A nanobody against a Saganbacteria four helix bundle protein

The starting design was a nanobody that sat across helices and loops of a four helix bundle protein from Saganbacteria, mainly through CDR3 with help from CDR2. All structures here were modelled, so every effect on binding is a prediction rather than a measurement.

Target sequence: MQKFDIKDRTLDFAIRLAKLIKKFPKDSAGLVLSRQLIRAGTSVGANMEEADGASTRKDFFNKVSIARKEARETRYWLKVVIGSEILNHASNIEEAKKLIEESTEIIKILSSIIKKK

Starting nanobody: QVQLVESGGGLVQAGGSLRLSCAASRRTIDSYAFAWFRQAPGKEREFVAKIRWLSGDTTYGDSVKGRFTISRDKGKNTVYLQMDSLKPEDTAVYYCAAFMYYVGTIFSDLYDYWGQGTQVTVSS

Co-folded model of the target and the binder:
Amino acid sequence: MQKFDIKDRTLDFAIRLAKLIKKFPKDSAGLVLSRQLIRAGTSVGANMEEADGASTRKDFFNKVSIARKEARETRYWLKVVIGSEILNHASNIEEAKKLIEESTEIIKILSSIIKKK
Amino acid sequence: QVQLVESGGGLVQAGGSLRLSCAASRRTIDSYAFAWFRQAPGKEREFVAKIRWLSGDTTYGDSVKGRFTISRDKGKNTVYLQMDSLKPEDTAVYYCAAFMYYVGTIFSDLYDYWGQGTQVTVSS
Repeated sequence: MQKFDIKDRTLDFAIRLAKLIKKFPKDSAGLVLSRQLIRAGTSVGANMEEADGASTRKDFFNKVSIARKEARETRYWLKVVIGSEILNHASNIEEAKKLIEESTEIIKILSSIIKKK
Repeated sequence: QVQLVESGGGLVQAGGSLRLSCAASRRTIDSYAFAWFRQAPGKEREFVAKIRWLSGDTTYGDSVKGRFTISRDKGKNTVYLQMDSLKPEDTAVYYCAAFMYYVGTIFSDLYDYWGQGTQVTVSS
């Protein structure tokens, strides 16, 4: 059972992604996918930080909506990483699969917040 | 599903102190954020303070910064509001509120669970 609130979870998610991309090959596919993945993945938590500081209801929901969009994009890139087989070692592939699961949970949580709009 | 019960309100002279308590009925509230709101007669509900349950991170409304302190006791499932240097304009009904999955918000209509409120009256 996860014990962290959404701010902690999105920070942990970004850190795990940063560690995972270190395992990508340094060829053109690996470099492009690592850049796309880290940009989208770190934006999830960054937008949640901005939502926490929002002074208007509209800005709050805008930042949460962006965070959810970025989580969906991150999940897509993780599926590309797995399907393109650029990762070696079973432990790295397993981490990518666990990050897909976590992105799915983050999307569910952000969706439940957005329903309050 | 979560029940919130406020206590500790009362009458106090200006410059005095009060401590409000908000007891939460649920044992596992790790992902929750909690807030105090207040409402004076004829006025809109005003954000006072919020706390992330797990981390303890806090945020305060401008009118109470430096005078009020929000805290929590994980062992007692209780959130507190220590109110110091009280002013007549702090007179209001104080409400405890909870919001699941989030660090909290200043927008009262987003909170899922509410207590019934406790009256604070500050005489001059």

Numbering runs sequentially along each chain, without an antibody scheme. In CDR2, K50 paired with target D52, R52 paired with target D5 and D8, and L54 lay against target F4. CDR3 spread aromatic and aliphatic side chains over target residues including F60, F61, I109 and I113, while its D109 and D112 formed salt bridges with target R57 and K116. This was the initial working design.

The first mutant combined D30T, I106L and F107P. Binder D30 and I106 only grazed the target, whereas F107 rested on target S55, T56, R57 and F60. It ranked far worse and could not be placed reliably. Replacing the aromatic ring with a backbone-constraining proline was a plausible cause, though no swap was isolated.

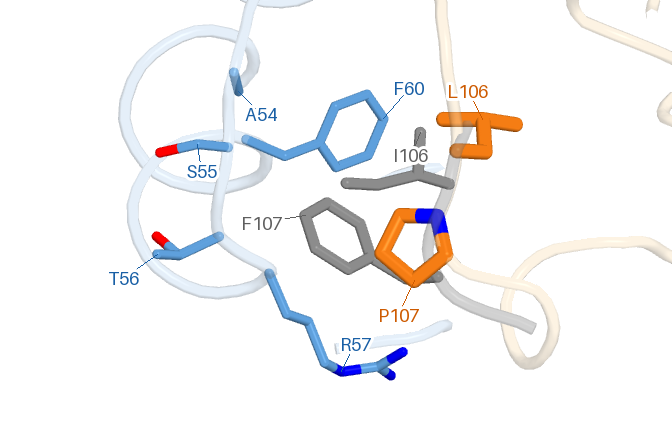
F107P and I106L beside target A54 to R57 and F60, with old side chains gray, new ones orange and target residues blue. These views use one predicted model apiece and draw its polar contacts as dashes; the text counts only contacts that most of the models share.

V103H and L110Q came next. Binder V103 had touched target K7 and D52, while L110 lay against target F60, F61 and K116 and hydrogen-bonded to K116 through its backbone. Predicted affinity was far lower, with no dependable pose. Both swaps put polar groups where aliphatic side chains had packed, which may have been the cost.

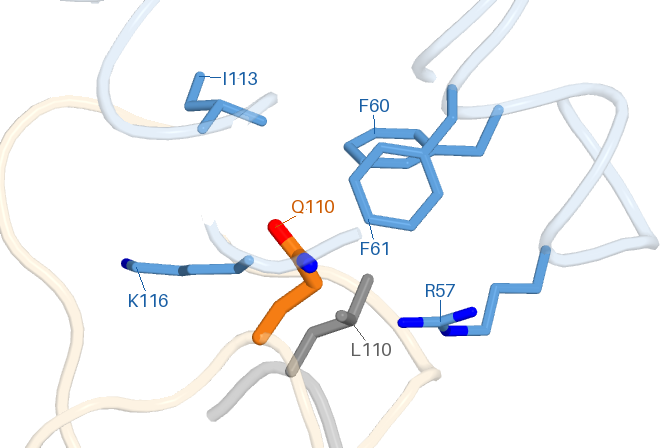
L110Q among target R57, F60, F61, I113 and K116.

R52Q and D109L changed the binder arginine that paired with target D5 and D8 and the aspartate that paired with target R57. This mutant was far inferior by the score. Its placement was uncertain, perhaps because charge pairing had been removed from separate parts of the site at once.

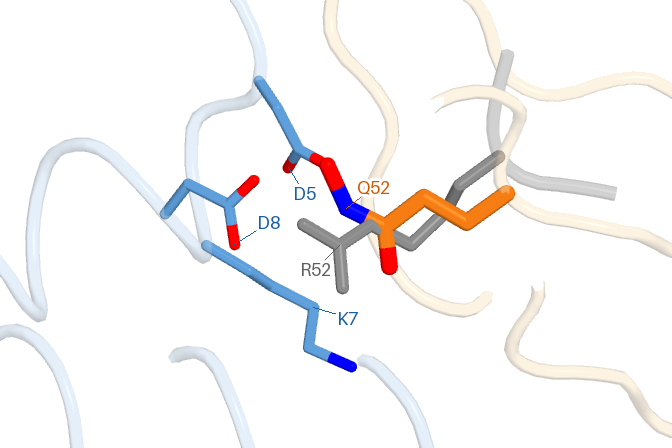
R52Q near target D5, K7 and D8.

Y102G replaced a CDR3 tyrosine that contacted target M48, F60 and I113 and hydrogen-bonded to the backbone of target D52. It ranked better and became the working design. Glycine merely brushed target D5, but binder Y101 now reached target S112 and I113, and binder V103 reached target I6. Binder V103 left target D52, F107 left target F60, and L110 lost its backbone hydrogen bond. Removing the ring may have let the loop settle more comfortably, despite the contacts given up.

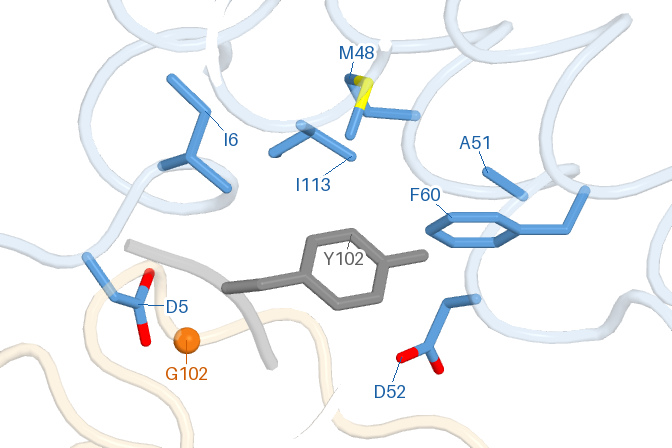
Y102G with target D5, M48, D52, F60 and I113.

On that background, D30H and R52Q altered a marginal contact with target K3 and the salt bridges to target D5 and D8. The mutant was predicted to bind worse. Binder H30 stayed peripheral, and Q52 offered only a hydrogen bond to target D5. New contacts elsewhere, including a salt bridge from binder D57 to target K7, may have been too little to replace the arginine's charge pairing.

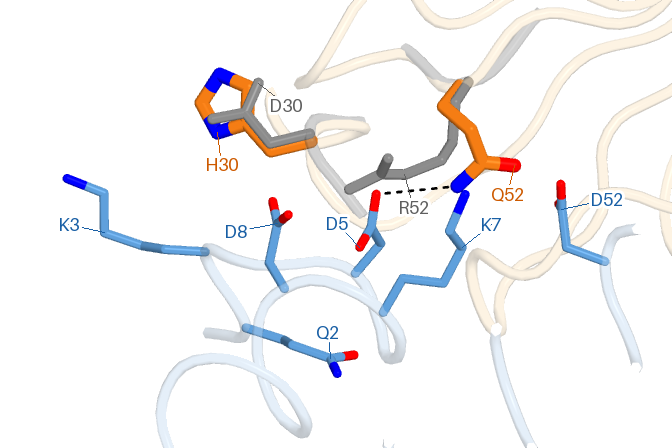
R52Q and D30H near target Q2, K3, D5, K7 and D8.

G104H and F107N were made together. Binder G104 had skimmed target D52, and F107 had covered target S55, T56 and R57. Predicted affinity fell sharply, and no trustworthy pose emerged. Asparagine may have covered the target loop poorly, or histidine may not have fitted in glycine's place.

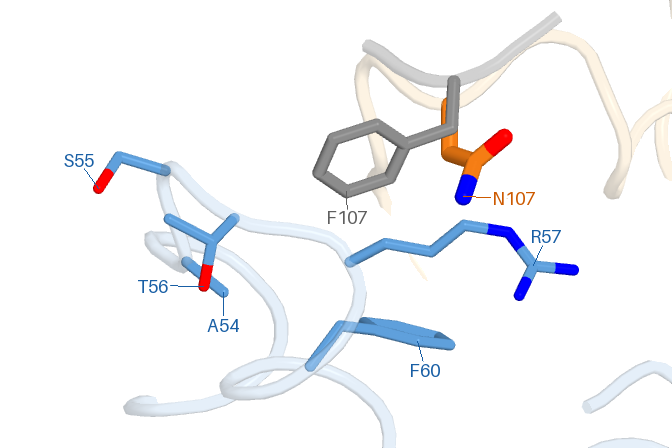
F107N, laid onto the earlier design's pose, beside target A54 to R57 and F60.

L54H changed the CDR2 residue lying on target F4, and F99L changed a CDR3 ring that by then touched target I113 and K116. The pair was superior by the score, and both were carried forward. Binder H54 stayed on F4, while L99 hardly reached K116. Binder F107 regained target F60 and L110 recovered its backbone hydrogen bond, although Y101 left target S112 and I113. A smaller residue 99 may have let CDR3 reseat, or the histidine ring may have suited F4.

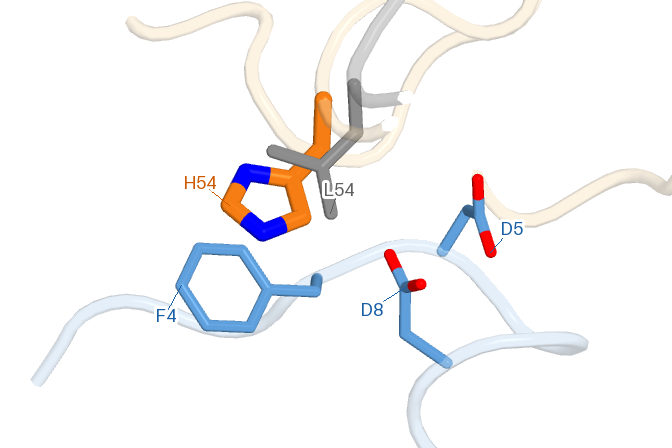
L54H beside target F4, D5 and D8.

R52L, G104S and F107E involved, respectively, the salt bridges to target D5 and D8, a faint contact with target D52, and the packing on target S55 to R57 and F60. The result ranked far worse, without a reliable pose. Losing a positive charge and adding a negative one probably suited the site's aspartates poorly, and the aromatic cover was gone too.

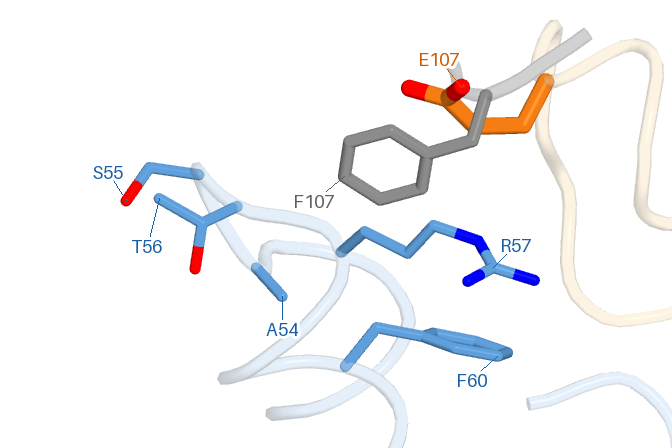
F107E with target A54 to R57 and F60.

F107L alone exchanged the ring on target S55, T56, R57 and F60 for a branched hydrophobic side chain. Predicted affinity was lower. Leucine retained only T56 and F60. Binder I106 picked up target S55, but T105 lost target F60 and L110 stopped packing against target K116. This single swap suggested that position 107 needed breadth as well as hydrophobicity.

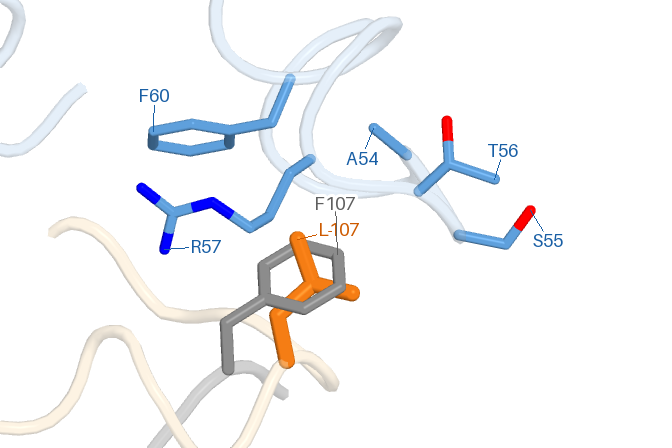
F107L against target A54 to R57 and F60.

Another mutant joined S31T, R52Q and T105S. Binder S31 had touched target F4, R52 had paired with target D5 and D8, and T105 had touched target F60. It was predicted to bind much worse. Although T31 added hydrogen bonds to the backbone of target F4 and D5, Q52 kept only a hydrogen bond to D5, S105 made no lasting contact, and binder Y101 left target I109. The lost salt bridges and packing apparently outweighed the gains.

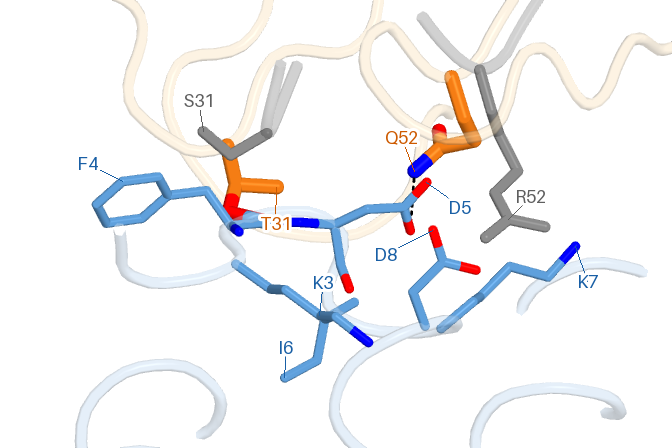
S31T and R52Q along target K3 to D8.

S31G removed the small CDR1 side chain that lay against target F4. The mutant ranked about the same, and the working design kept serine. Glycine formed a backbone-to-backbone hydrogen bond with target K3, possibly an even trade for the packing.

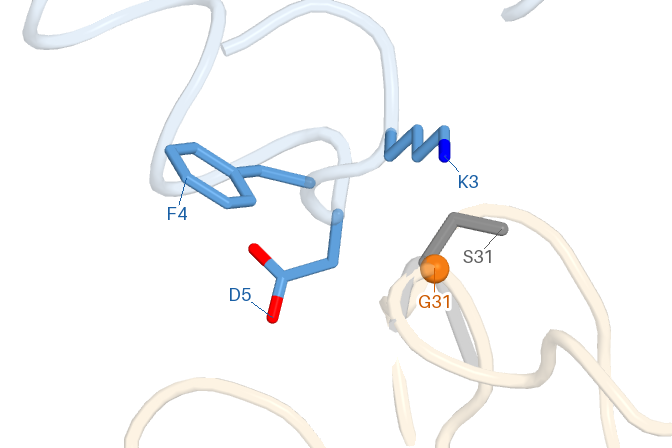
S31G near target K3, F4 and D5.

S31I and Y101M changed the binder residues touching target F4 and I109, respectively. Together they were inferior by the score. I31 had no consistent target contact, while M101 still reached I109. Isoleucine may have fitted poorly beside F4, or methionine may have been an incomplete substitute for the ring.

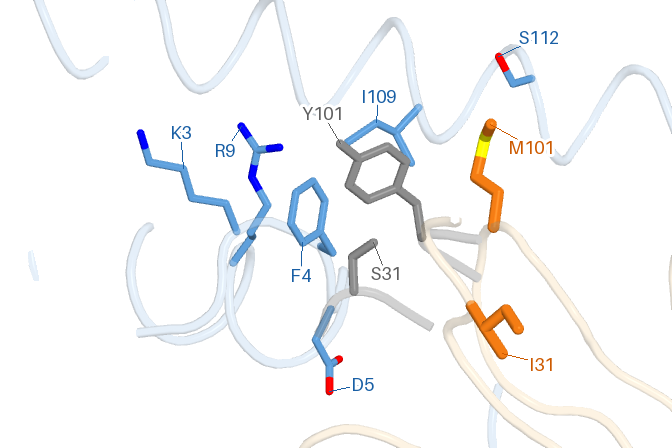
Y101M and S31I with target K3, F4, R9, I109 and S112.

F107L, D109S and L110Y reworked the CDR3 stretch that covered target S55 to R57, paired with R57, and lay against target F60, F61 and K116. Predicted affinity was far lower, and the pose was unresolved. The drop exceeded that of F107L alone, suggesting an added cost from removing the salt bridge, enlarging residue 110, or both.

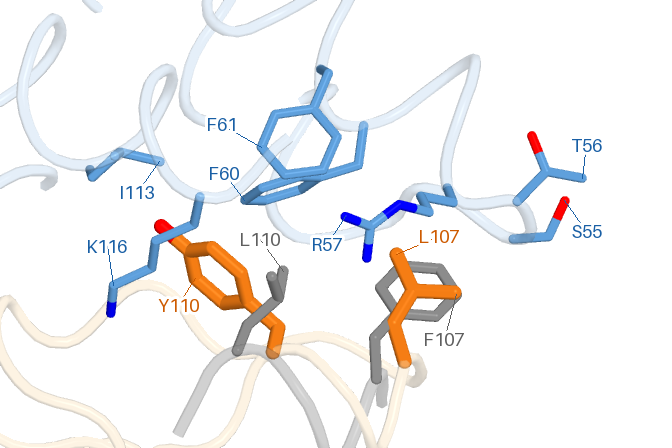
L110Y and F107L among target S55 to R57, F60, F61 and K116.

Y101R, G104K and D112F replaced a tyrosine on target I109, a glycine near target D52 and the aspartate paired with target K116. This mutant ranked far worse and had no credible placement. The swaps made CDR3 considerably more positive, which could be unfavorable near target R57 and K116, although crowding was also possible.

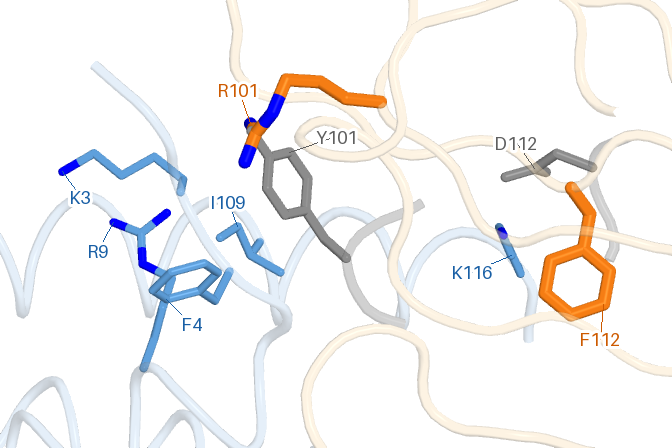
Y101R and D112F, laid onto the earlier design's pose, near target K3, F4, R9, I109 and K116.

D30N, L99V and F107W were combined. Binder D30 by then touched and hydrogen-bonded to target Q2, L99 grazed target K116, and F107 lay on target S55 to R57 and F60. The mutant was predicted to bind better and became the working design. N30 moved onto target F4, V99 remained marginal, and W107 kept the phenylalanine's contacts while adding target A54. A benefit from the broader ring would agree with the leucine result, but the credit could not be assigned to one swap.

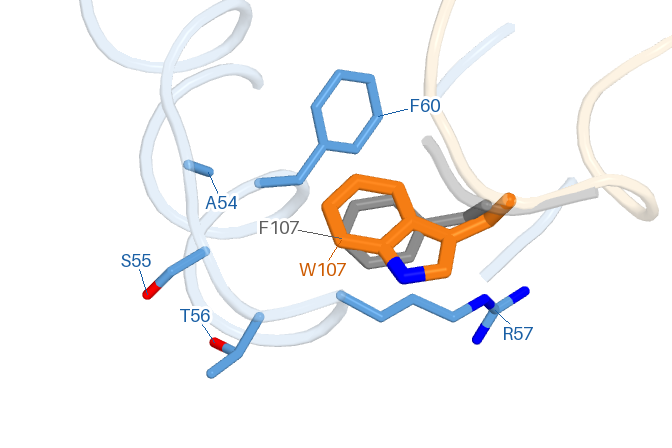
F107W beside target A54 to R57 and F60.

That design was the best overall and ranked far better than the start, with a confidently modelled interface. It carried D30N, L54H, F99V (by way of leucine), Y102G and F107W.

Final nanobody: QVQLVESGGGLVQAGGSLRLSCAASRRTINSYAFAWFRQAPGKEREFVAKIRWHSGDTTYGDSVKGRFTISRDKGKNTVYLQMDSLKPEDTAVYYCAAVMYGVGTIWSDLYDYWGQGTQVTVSS

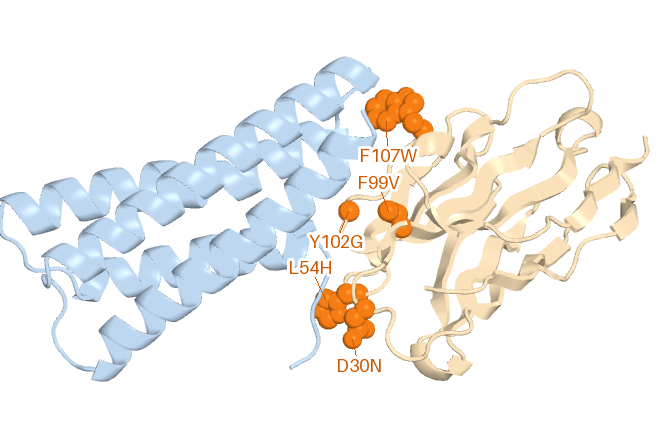
The final complex, with the target pale blue, the binder pale orange and side chains that differ from the start as orange spheres.

The predictions favored a broad aromatic side chain at binder position 107, covering target A54 to R57 and F60. Around it, the best design used binder V103, T105 and L110 to pack against target F60, and Y101 to reach target I109. It also kept complementary charges: binder K50 with target D52, R52 with target D5 and D8, D109 with target R57, and D112 with target K116. Binder N30, S31 and H54 gathered around target F4.

The predictions also favored glycine at binder position 102 and accommodated a smaller aliphatic residue at 99. They argued against shrinking residue 107, neutralizing R52 or the CDR3 aspartates D109 and D112, replacing L110 with a polar or bulkier residue, and adding a side chain at G104. Of those cautions, only the one at 107 rested on a single swap, and the others came from combined changes.